# Designing a minibinder against a Pseudoramibacter alactolyticus thioredoxin family protein

The target was a thioredoxin family protein from Pseudoramibacter alactolyticus.

Target sequence: MGSLGRQLKRRQRQMGEKIDRPRPRLGTDRLVIKVVGERKDECREMVANARRAVAIAGLDAEVRCVAGRGQGAAHRIFQTPGMLIDGRRIVMGRTLSMDAMLKTLKALGYTDEK

Starting binder sequence: MTEAEEEREWRLFRRYERIARRYLSRKFPDDEDAFYAITFALFELALAAGAKTEEEKEALFVELLREIA

Co-folded model of the target and the binder:
């Protein structure tokens, strides 16, 4: 579980004390990263980038490819390809590079170290 | 999800994106993809804050930005 995951839980509790707290999603189970597209070829680069980023970051995460007609809409990805980390949308209508993915994971606290 | 709802969400996201540029632009100066992904993730968290006013959601979003910046 990354340090931002704990920080986000603290932040969510603080905001929940003032405002209804959102459901904590980070750090409850193994991390799942979904790459969503209308066709499998649309997802190929982002899946490869995500798997490489996960391996470099040392994360215990599962990268899933969800391809098919209507899968974008089903995941609230209005422009494919898209990606969700732990059920939250991260990007749609573009493919993240491996480097951008690592920066994103670090900023969101999924990596404990630099 | 209707096209009108999708357009409304995109309009809302663009507003949050403008806010995020004040906090994150120097952190990721040449990586629009990282900036966009982080911004969208924080936008998702702010939206998930439950039955909050738009001002409260934006305040949460800014708090999350400060944590990162």
């Amino acid at each position: 579980m990354g340090s931002l995951g704990r920080q986000l839980k603290r932040r969510q509790r603080q905001m929940g004390e003032k405002i209804d707290r959102p459901r904590p999603r980070l750090g409850t189970d193994r991390l799942v990263i979904k790459v969503v597209g209308e066709r499998k070829d649309e997802c190929r680069e982002m899946v490869a980038n995500a798997r490489r980023a996960v391996a470099i970051a040392g994360l215990d995460a599962e990268v899933r490819c969800v391809a098919g007609r209507g899968q974008g809409a089903a995941h609230r990805i209005f422009q494919t390809p898209g990606m969700l980390i732990d059920g939250r949308r991260i990007v749609m209508g573009r493919t993240l590079s491996m480097d951008a993915m690592l920066k994103t994971l670090k900023a969101l606290g999924y990596t404990d170290e630099k | 999800m209707t096209e009108a709802e999708e357009e409304r969400e995109w309009r809302l996201f663009r507003r949050y994106e403008r806010i995020a540029r004040r906090y994150l632009s120097r952190k990721f100066p040449d990586d629009e993809d990282a900036f966009y992904a982080i911004t969208f993730a924080l936008f998702e968290l702010a939206l998930a804050a439950g039955a909050k006013t738009e001002e409260e959601k934006e305040a949460l979003f800014v708090e999350l930005l400060r944590e990162i910046a």

All structures and binding effects described here were computed, and none was measured.

## The second helix and the loop before it

The first variant changed binder Ala34 to Leu, and computed binding fell sharply. The alanine, early in the second helix, had rested against target Ala100 and Lys103. With leucine there, the binder could not be placed reliably on the target, which suggests that this spot had little room for a larger side chain.

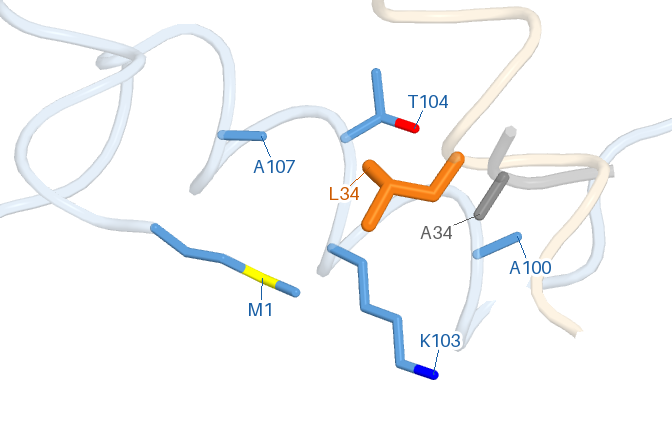
Ala34 to Leu near target Ala100, Lys103, Thr104 and Ala107, with the old side chain gray, the new one orange and target residues blue. Throughout, dashed lines are the polar contacts of just the one model drawn; the text counts only contacts that most of the models share.

Four swaps came together next: Glu32 to Tyr, Glu44 to Gln and Leu45 to Val in the second helix, and Glu63 to His in the third. Predicted binding was weaker. Gln44 traded a salt bridge with target Arg89 for hydrogen bonds to its side chain and backbone, Val45 stayed against target Arg88, and His63 reached target Leu4. The binder shifted and its Glu9 lost a salt bridge to target Arg76, but no single swap could be blamed.

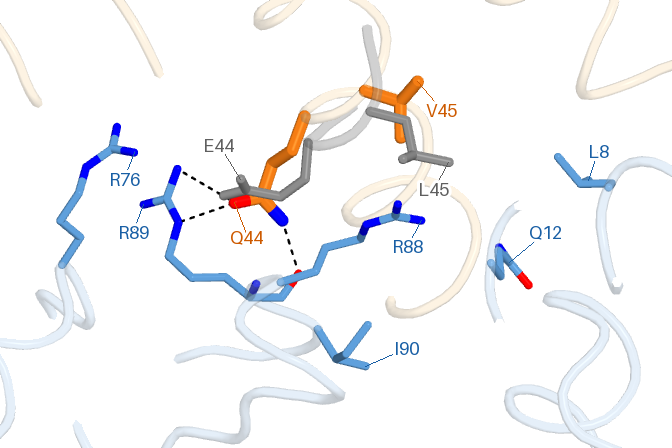
Glu44 to Gln and Leu45 to Val, shown with target residues including Arg76, Arg88 and Arg89.

Changing Phe28 to Glu, in the loop before the second helix, made the modelled interface deteriorate. The ring had lain against target Lys103, whereas glutamate found no lasting partner despite its complementary charge. Binder Ala37 also lost touch with target Leu96. The position seemed to need a surface for the lysine to lie on more than a negative charge.

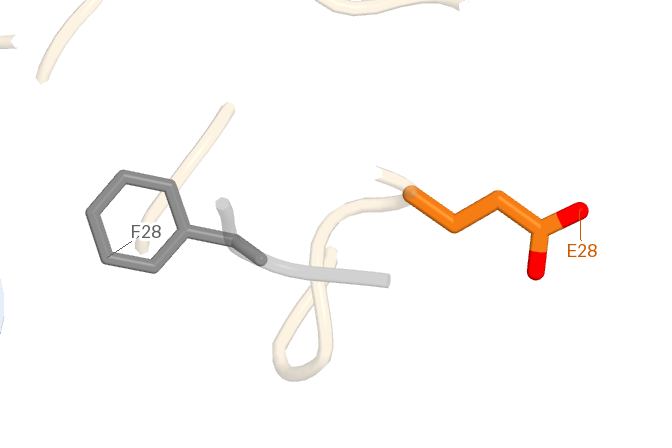
Phe28 to Glu, with the old binder laid onto the new pose and no target residue close enough to draw.

With Ala37 to Tyr, Leu45 to Trp, Leu64 to Phe and Glu67 to Gln, predicted binding was far weaker. No dependable complex emerged. Ala37 had sat against target Leu96 and Thr104, and Leu45 against target Arg88, while the two third-helix residues only grazed target Arg11. Crowding by the new rings was a plausible cause, though the swaps were not tested separately.

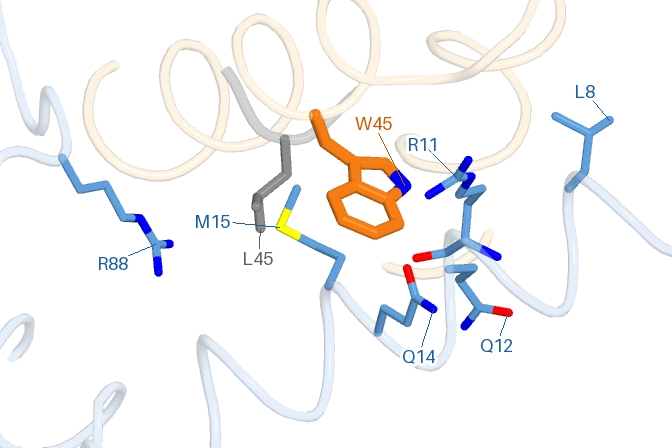
Leu45 to Trp, shown with target residues including Arg11, Met15 and Arg88.

Ala49 to Gln, at the end of the second helix, left computed binding about level. Neither side chain held a steady contact with the target. The salt bridge from binder Glu9 to target Arg76 disappeared, apparently at little cost.

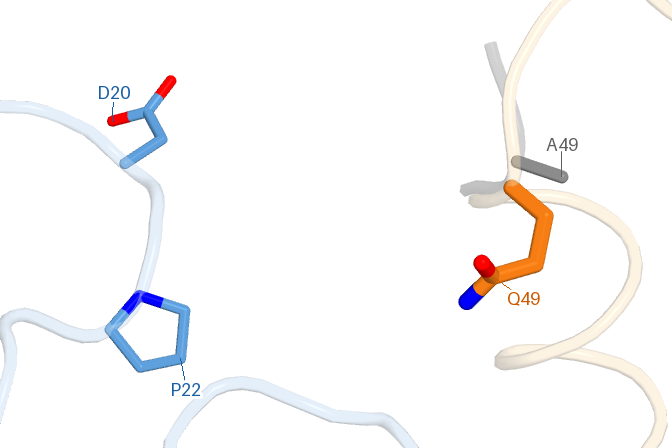
Ala49 to Gln near target Asp20 and Pro22.

## Around the target's Arg88 and Arg89 strand

Computed binding went up when Glu44 was changed to Asp. The glutamate had lain along target Arg88 and Arg89, forming a salt bridge with the latter. Aspartate, one carbon shorter, paired with both target Arg76 and Arg89 and hydrogen-bonded to the Arg89 backbone, so its reach may have suited this pose better. Binder Glu9 also gained contact with target Phe78, while binder Tyr36 left target Arg94. This variant became the best design so far.

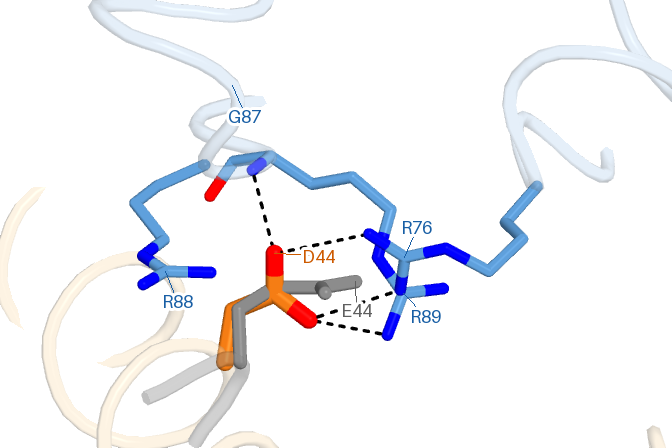
Glu44 to Asp beside target Arg76, Arg88 and Arg89.

Nearby on the second helix, Leu42 to Gln made no real difference to predicted binding. The leucine had only brushed target Leu108, and the glutamine hydrogen-bonded to target Arg88 as the binder shifted. The new bond brought no net benefit, and Leu42 stayed.

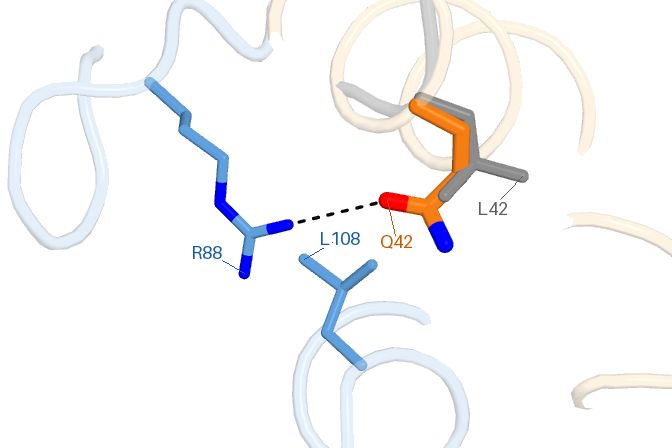
Leu42 to Gln near target Arg88 and Leu108, with the old binder laid onto the new pose.

## The edges and middle of the binding face

The modelled interface improved with Phe28 to Tyr. Like phenylalanine, and unlike the earlier glutamate, tyrosine lay against target Lys103. Its hydroxyl may suit a partly exposed loop position, but the unchanged contacts did not explain the gain. Tyr28 joined Asp44 in the best design so far.

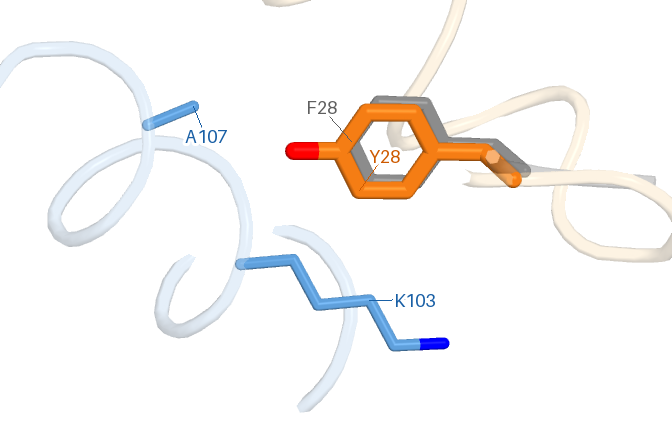
Phe28 to Tyr beside target Lys103 and Ala107.

Leu60 to Glu, in the third helix, had a neutral effect on computed binding. The leucine had no steady target contact in this design, and the glutamate came only fleetingly near target Arg11. The swap was not kept.

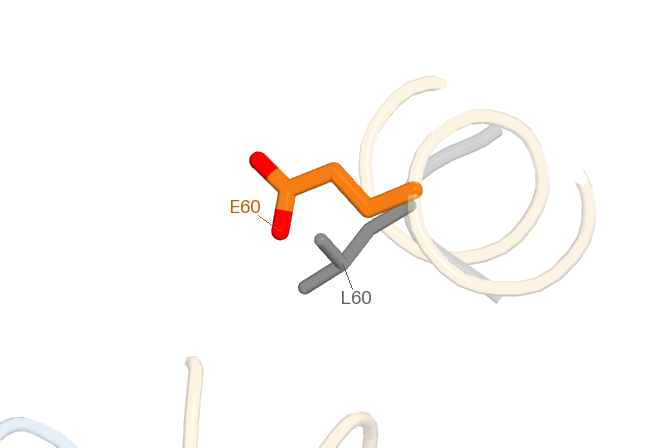
Leu60 to Glu, with the old binder laid onto the new pose and no target residue near enough to show.

Another variant combined Glu6 to Tyr, Ala37 to Phe, Phe40 to Trp and Asp44 to Tyr. The modelled interface deteriorated severely, leaving no trustworthy pose. Glu6, in the first helix, had touched target Phe78, and Phe40 had covered target Arg89, Ile90 and Met92. The variant removed the salt bridges of Asp44 and enlarged three neighbouring residues on one face of the second helix, including the small Ala37. Either effect could have contributed.

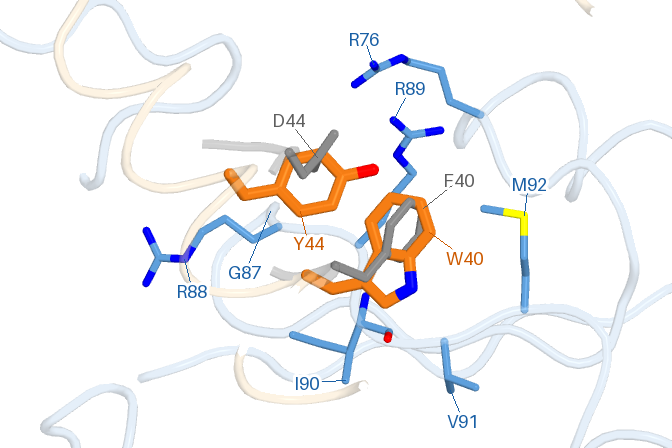
Asp44 to Tyr and Phe40 to Trp near target Arg76 and the stretch from Gly87 to Met92, with the variant laid onto the earlier design's pose.

Predicted binding held steady after Tyr36 to His. In the second helix, the tyrosine had only skimmed target Ile90, and histidine skimmed both that residue and target Arg94. Binder Ala37 lost contact with target Thr104 without evident penalty. Tyr36 remained for the time being.

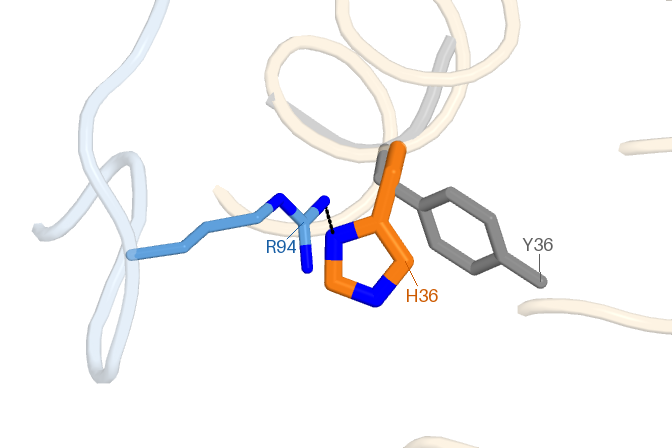
Tyr36 to His near target Arg94, with the old binder laid onto the new pose.

Reversing an earlier swap, Asp44 to Glu, sent computed binding down. Glutamate kept the salt bridge and backbone hydrogen bond with target Arg89 but no longer paired with target Arg76. The binder shifted, drawing its Glu9 and Trp10 away from target Phe78, and new contacts from binder Asp31 and Tyr36 did not compensate. The shorter acid had now been preferred in both directions.

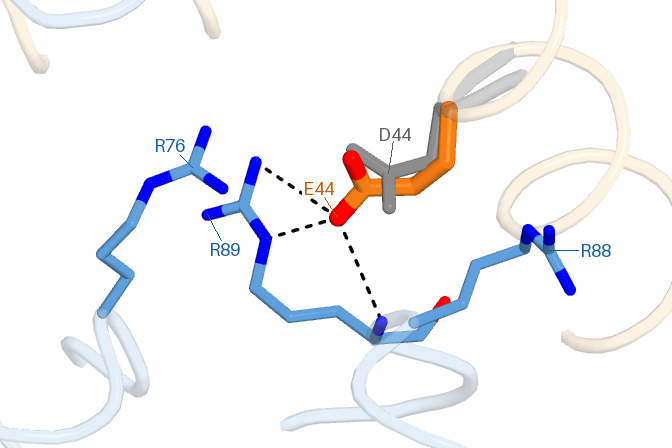
Asp44 to Glu beside target Arg76, Arg88 and Arg89, with the old binder laid onto the new pose.

## The Lys103 contact and outlying binder positions

Predicted binding was weaker for the combination of Tyr16 to Leu, Asp31 to Ser, Ala48 to Gly and Glu67 to Arg. Only the loop residue Asp31 had been in steady contact with the target. Serine still touched target Lys103 and removed a like-charge approach to target Asp99, but it could not form the salt bridge to the lysine. That loss may have mattered, as may the departure of binder Glu9 and Trp10 from target Phe78.

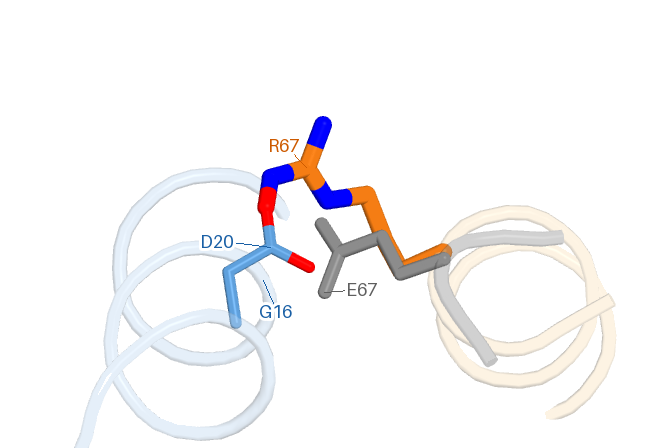
Glu67 to Arg near target Gly16 and Asp20, with the old binder laid onto the new pose.

On its own, Ala48 to Gly left the modelled interface essentially as good as before and was not kept. Neither residue engaged the target from this spot late in the second helix. The preceding decline therefore probably came from the other swaps or from their combination.

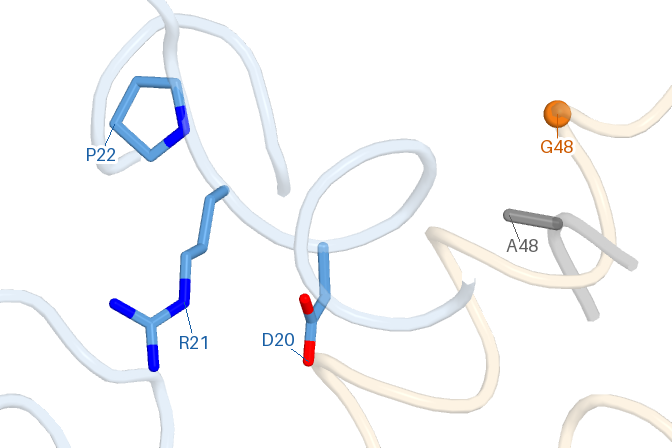
Ala48 to Gly near target Asp20, Arg21 and Pro22.

## The central strand and the flanking helices

Glu6 to Gln, Tyr36 to His, Asp44 to Gln and Lys52 to Glu were made together, and predicted binding was stronger. Gln6 stayed on target Phe78, while His36 and the loop residue Glu52 had no steady contacts. Gln44 gave up the salt bridges but hydrogen-bonded to the side chain and backbone of target Arg89.

The binder also moved, bringing its Leu60 and Leu64 onto target Met15 and its Asp31 onto target Ala100, while losing some contact with target Phe78 and Thr104. The added hydrophobic contact may have helped, but no swap could be credited individually: His36 had been neutral alone, and Gln44 had earlier appeared in a variant with weaker predicted binding. All four were carried into the best design so far.

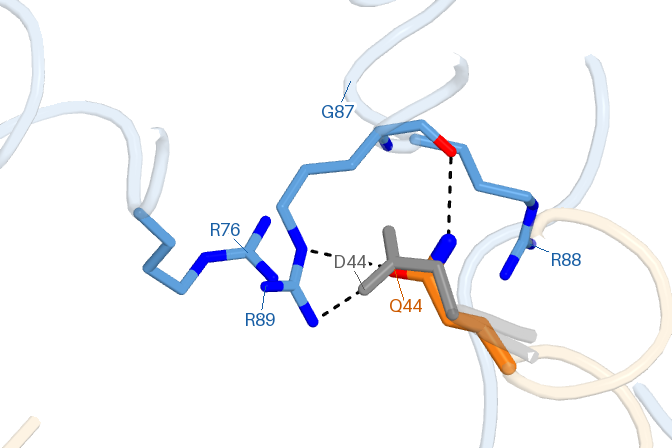
Asp44 to Gln beside target Arg76, Arg88 and Arg89.

Computed binding dropped steeply with Trp10 to Tyr, Phe40 to Trp, Ala48 to Arg and Ala49 to Ser. Tyr10 still met target Met92, and Trp40 kept the phenylalanine's partners while adding a hydrogen bond to the target Arg89 backbone. Binder Gln44, however, lost its own bond to that backbone. The pose shifted, with Ser49 moving from target Met15 to Ile19 and binder Leu64 leaving target Met15. The larger ring may have displaced Gln44, although the other swaps could also have been responsible.

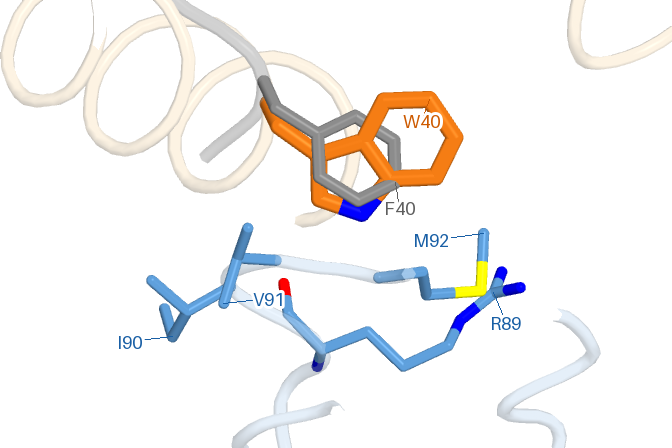
Phe40 to Trp beside target Arg89, Ile90, Val91 and Met92.

Glu63 to Asp, in the third helix, produced no clear change in predicted binding and was not adopted. Neither acid held onto the target. The binder shifted and its Leu60 and Leu64 both left target Met15, which cast doubt on how much those contacts contributed.

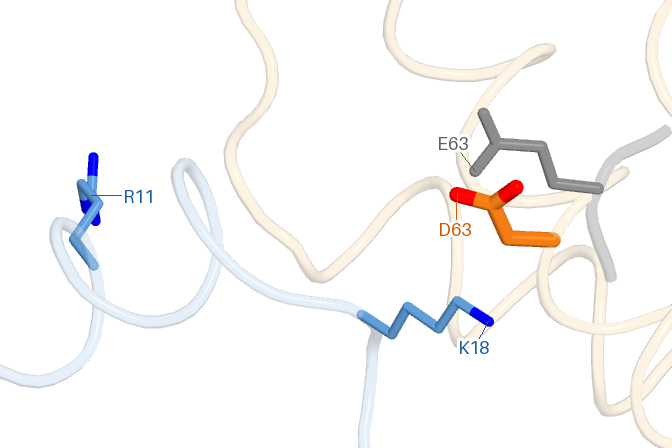
Glu63 to Asp near target Arg11 and Lys18.

With Ala41 to Trp, in the middle of the second helix, computed binding stayed about the same. Alanine had touched only target Leu108. Tryptophan also reached target Arg88, Ile90 and Tyr110 and hydrogen-bonded to the backbone of target Ile85. There was evidently room for the ring, but the contacts did not explain why it brought no gain. Ala41 was retained.

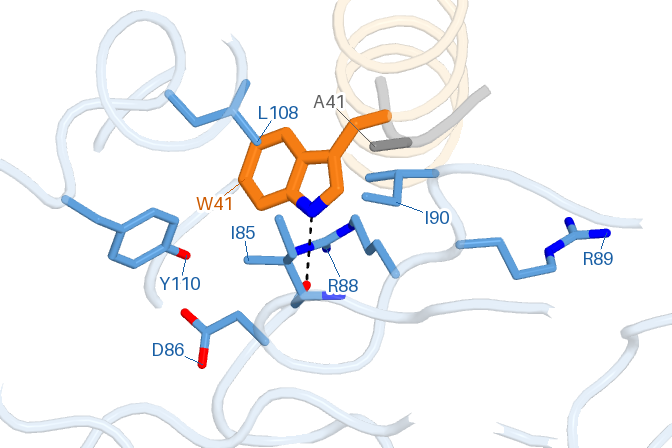
Ala41 to Trp among target residues including Ile85, Arg88, Ile90, Leu108 and Tyr110.

The modelled interface deteriorated greatly under Gln6 to Ile, Gln44 to Glu, Gly50 to Ser and Ile68 to Met. Ile6 remained on target Phe78 and the loop residue Ser50 made no steady contact. Met68 only grazed target Ala107, where isoleucine had sat firmly, and binder Leu64 left target Met15. Glu44 formed salt bridges with both target Arg76 and Arg89, so pairing with those arginines did not guarantee a good result. The contacts did not account for so large a loss.

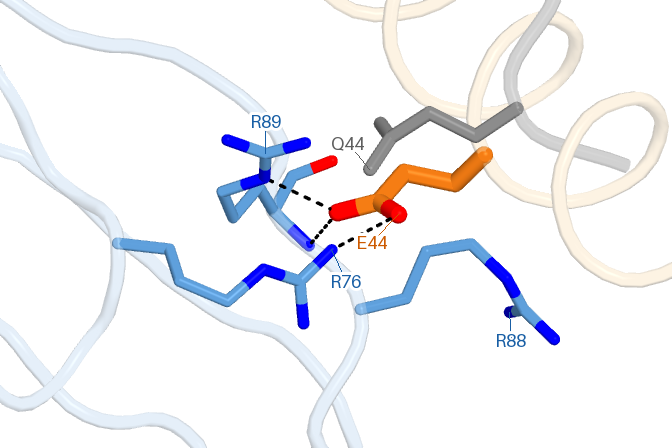
Gln44 to Glu beside target Arg76, Arg88 and Arg89.

## The resulting interface

The best design overall differed from the start by Glu6 to Gln, Phe28 to Tyr, Tyr36 to His, Glu44 to Gln and Lys52 to Glu. Its predicted binding was far stronger than that of the starting binder, and its interface was modelled with confidence.

Final binder sequence: MTEAEQEREWRLFRRYERIARRYLSRKYPDDEDAFHAITFALFQLALAAGAETEEEKEALFVELLREIA

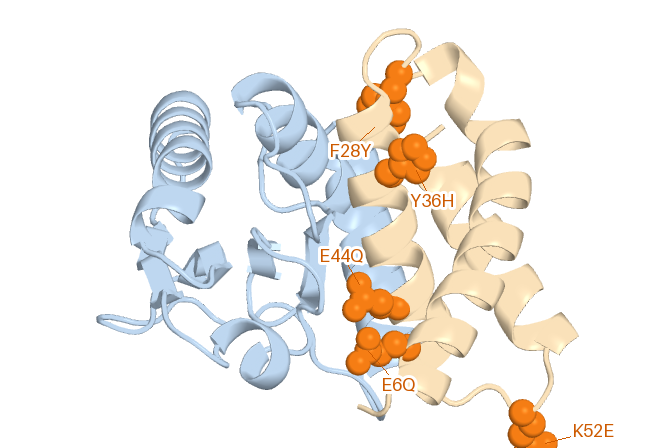
The whole final complex, with the target pale blue, the binder pale orange and the side chains that differ from the start as orange spheres.

## What the predictions favored

The binder's second helix carried most of the interface. Against the target helix running from Ala100 to Leu108, the predictions favored a small residue at binder position 34, with Ile38 and Ala41 providing further nonpolar contact. Target Lys103 was best served by an aromatic ring at binder position 28, tyrosine ahead of phenylalanine, with binder Asp31 supplying a salt bridge. Binder Asp33 paired with target Arg94 nearby.

Along the target strand, the favored arrangement had binder Phe40 over target Arg89, Ile90 and Met92, binder Leu45 on target Arg88, and binder Glu9 and Trp10 on target Arg89 and Met92 respectively. Binder position 44 suited a polar side chain able to engage both the side chain and backbone of target Arg89. Aspartate outperformed glutamate in direct comparisons, and glutamine served in the best combination. Third-helix contacts with target Met15 were of less certain value.

The predictions argued against leucine at binder position 34 and glutamate at 28. Aromatic residues at 37 and tryptophan at 40 also warranted caution, though they were tried only alongside other swaps. Extra contacts alone were a poor guide, since neither Gln42 nor Trp41 in the binder raised computed binding.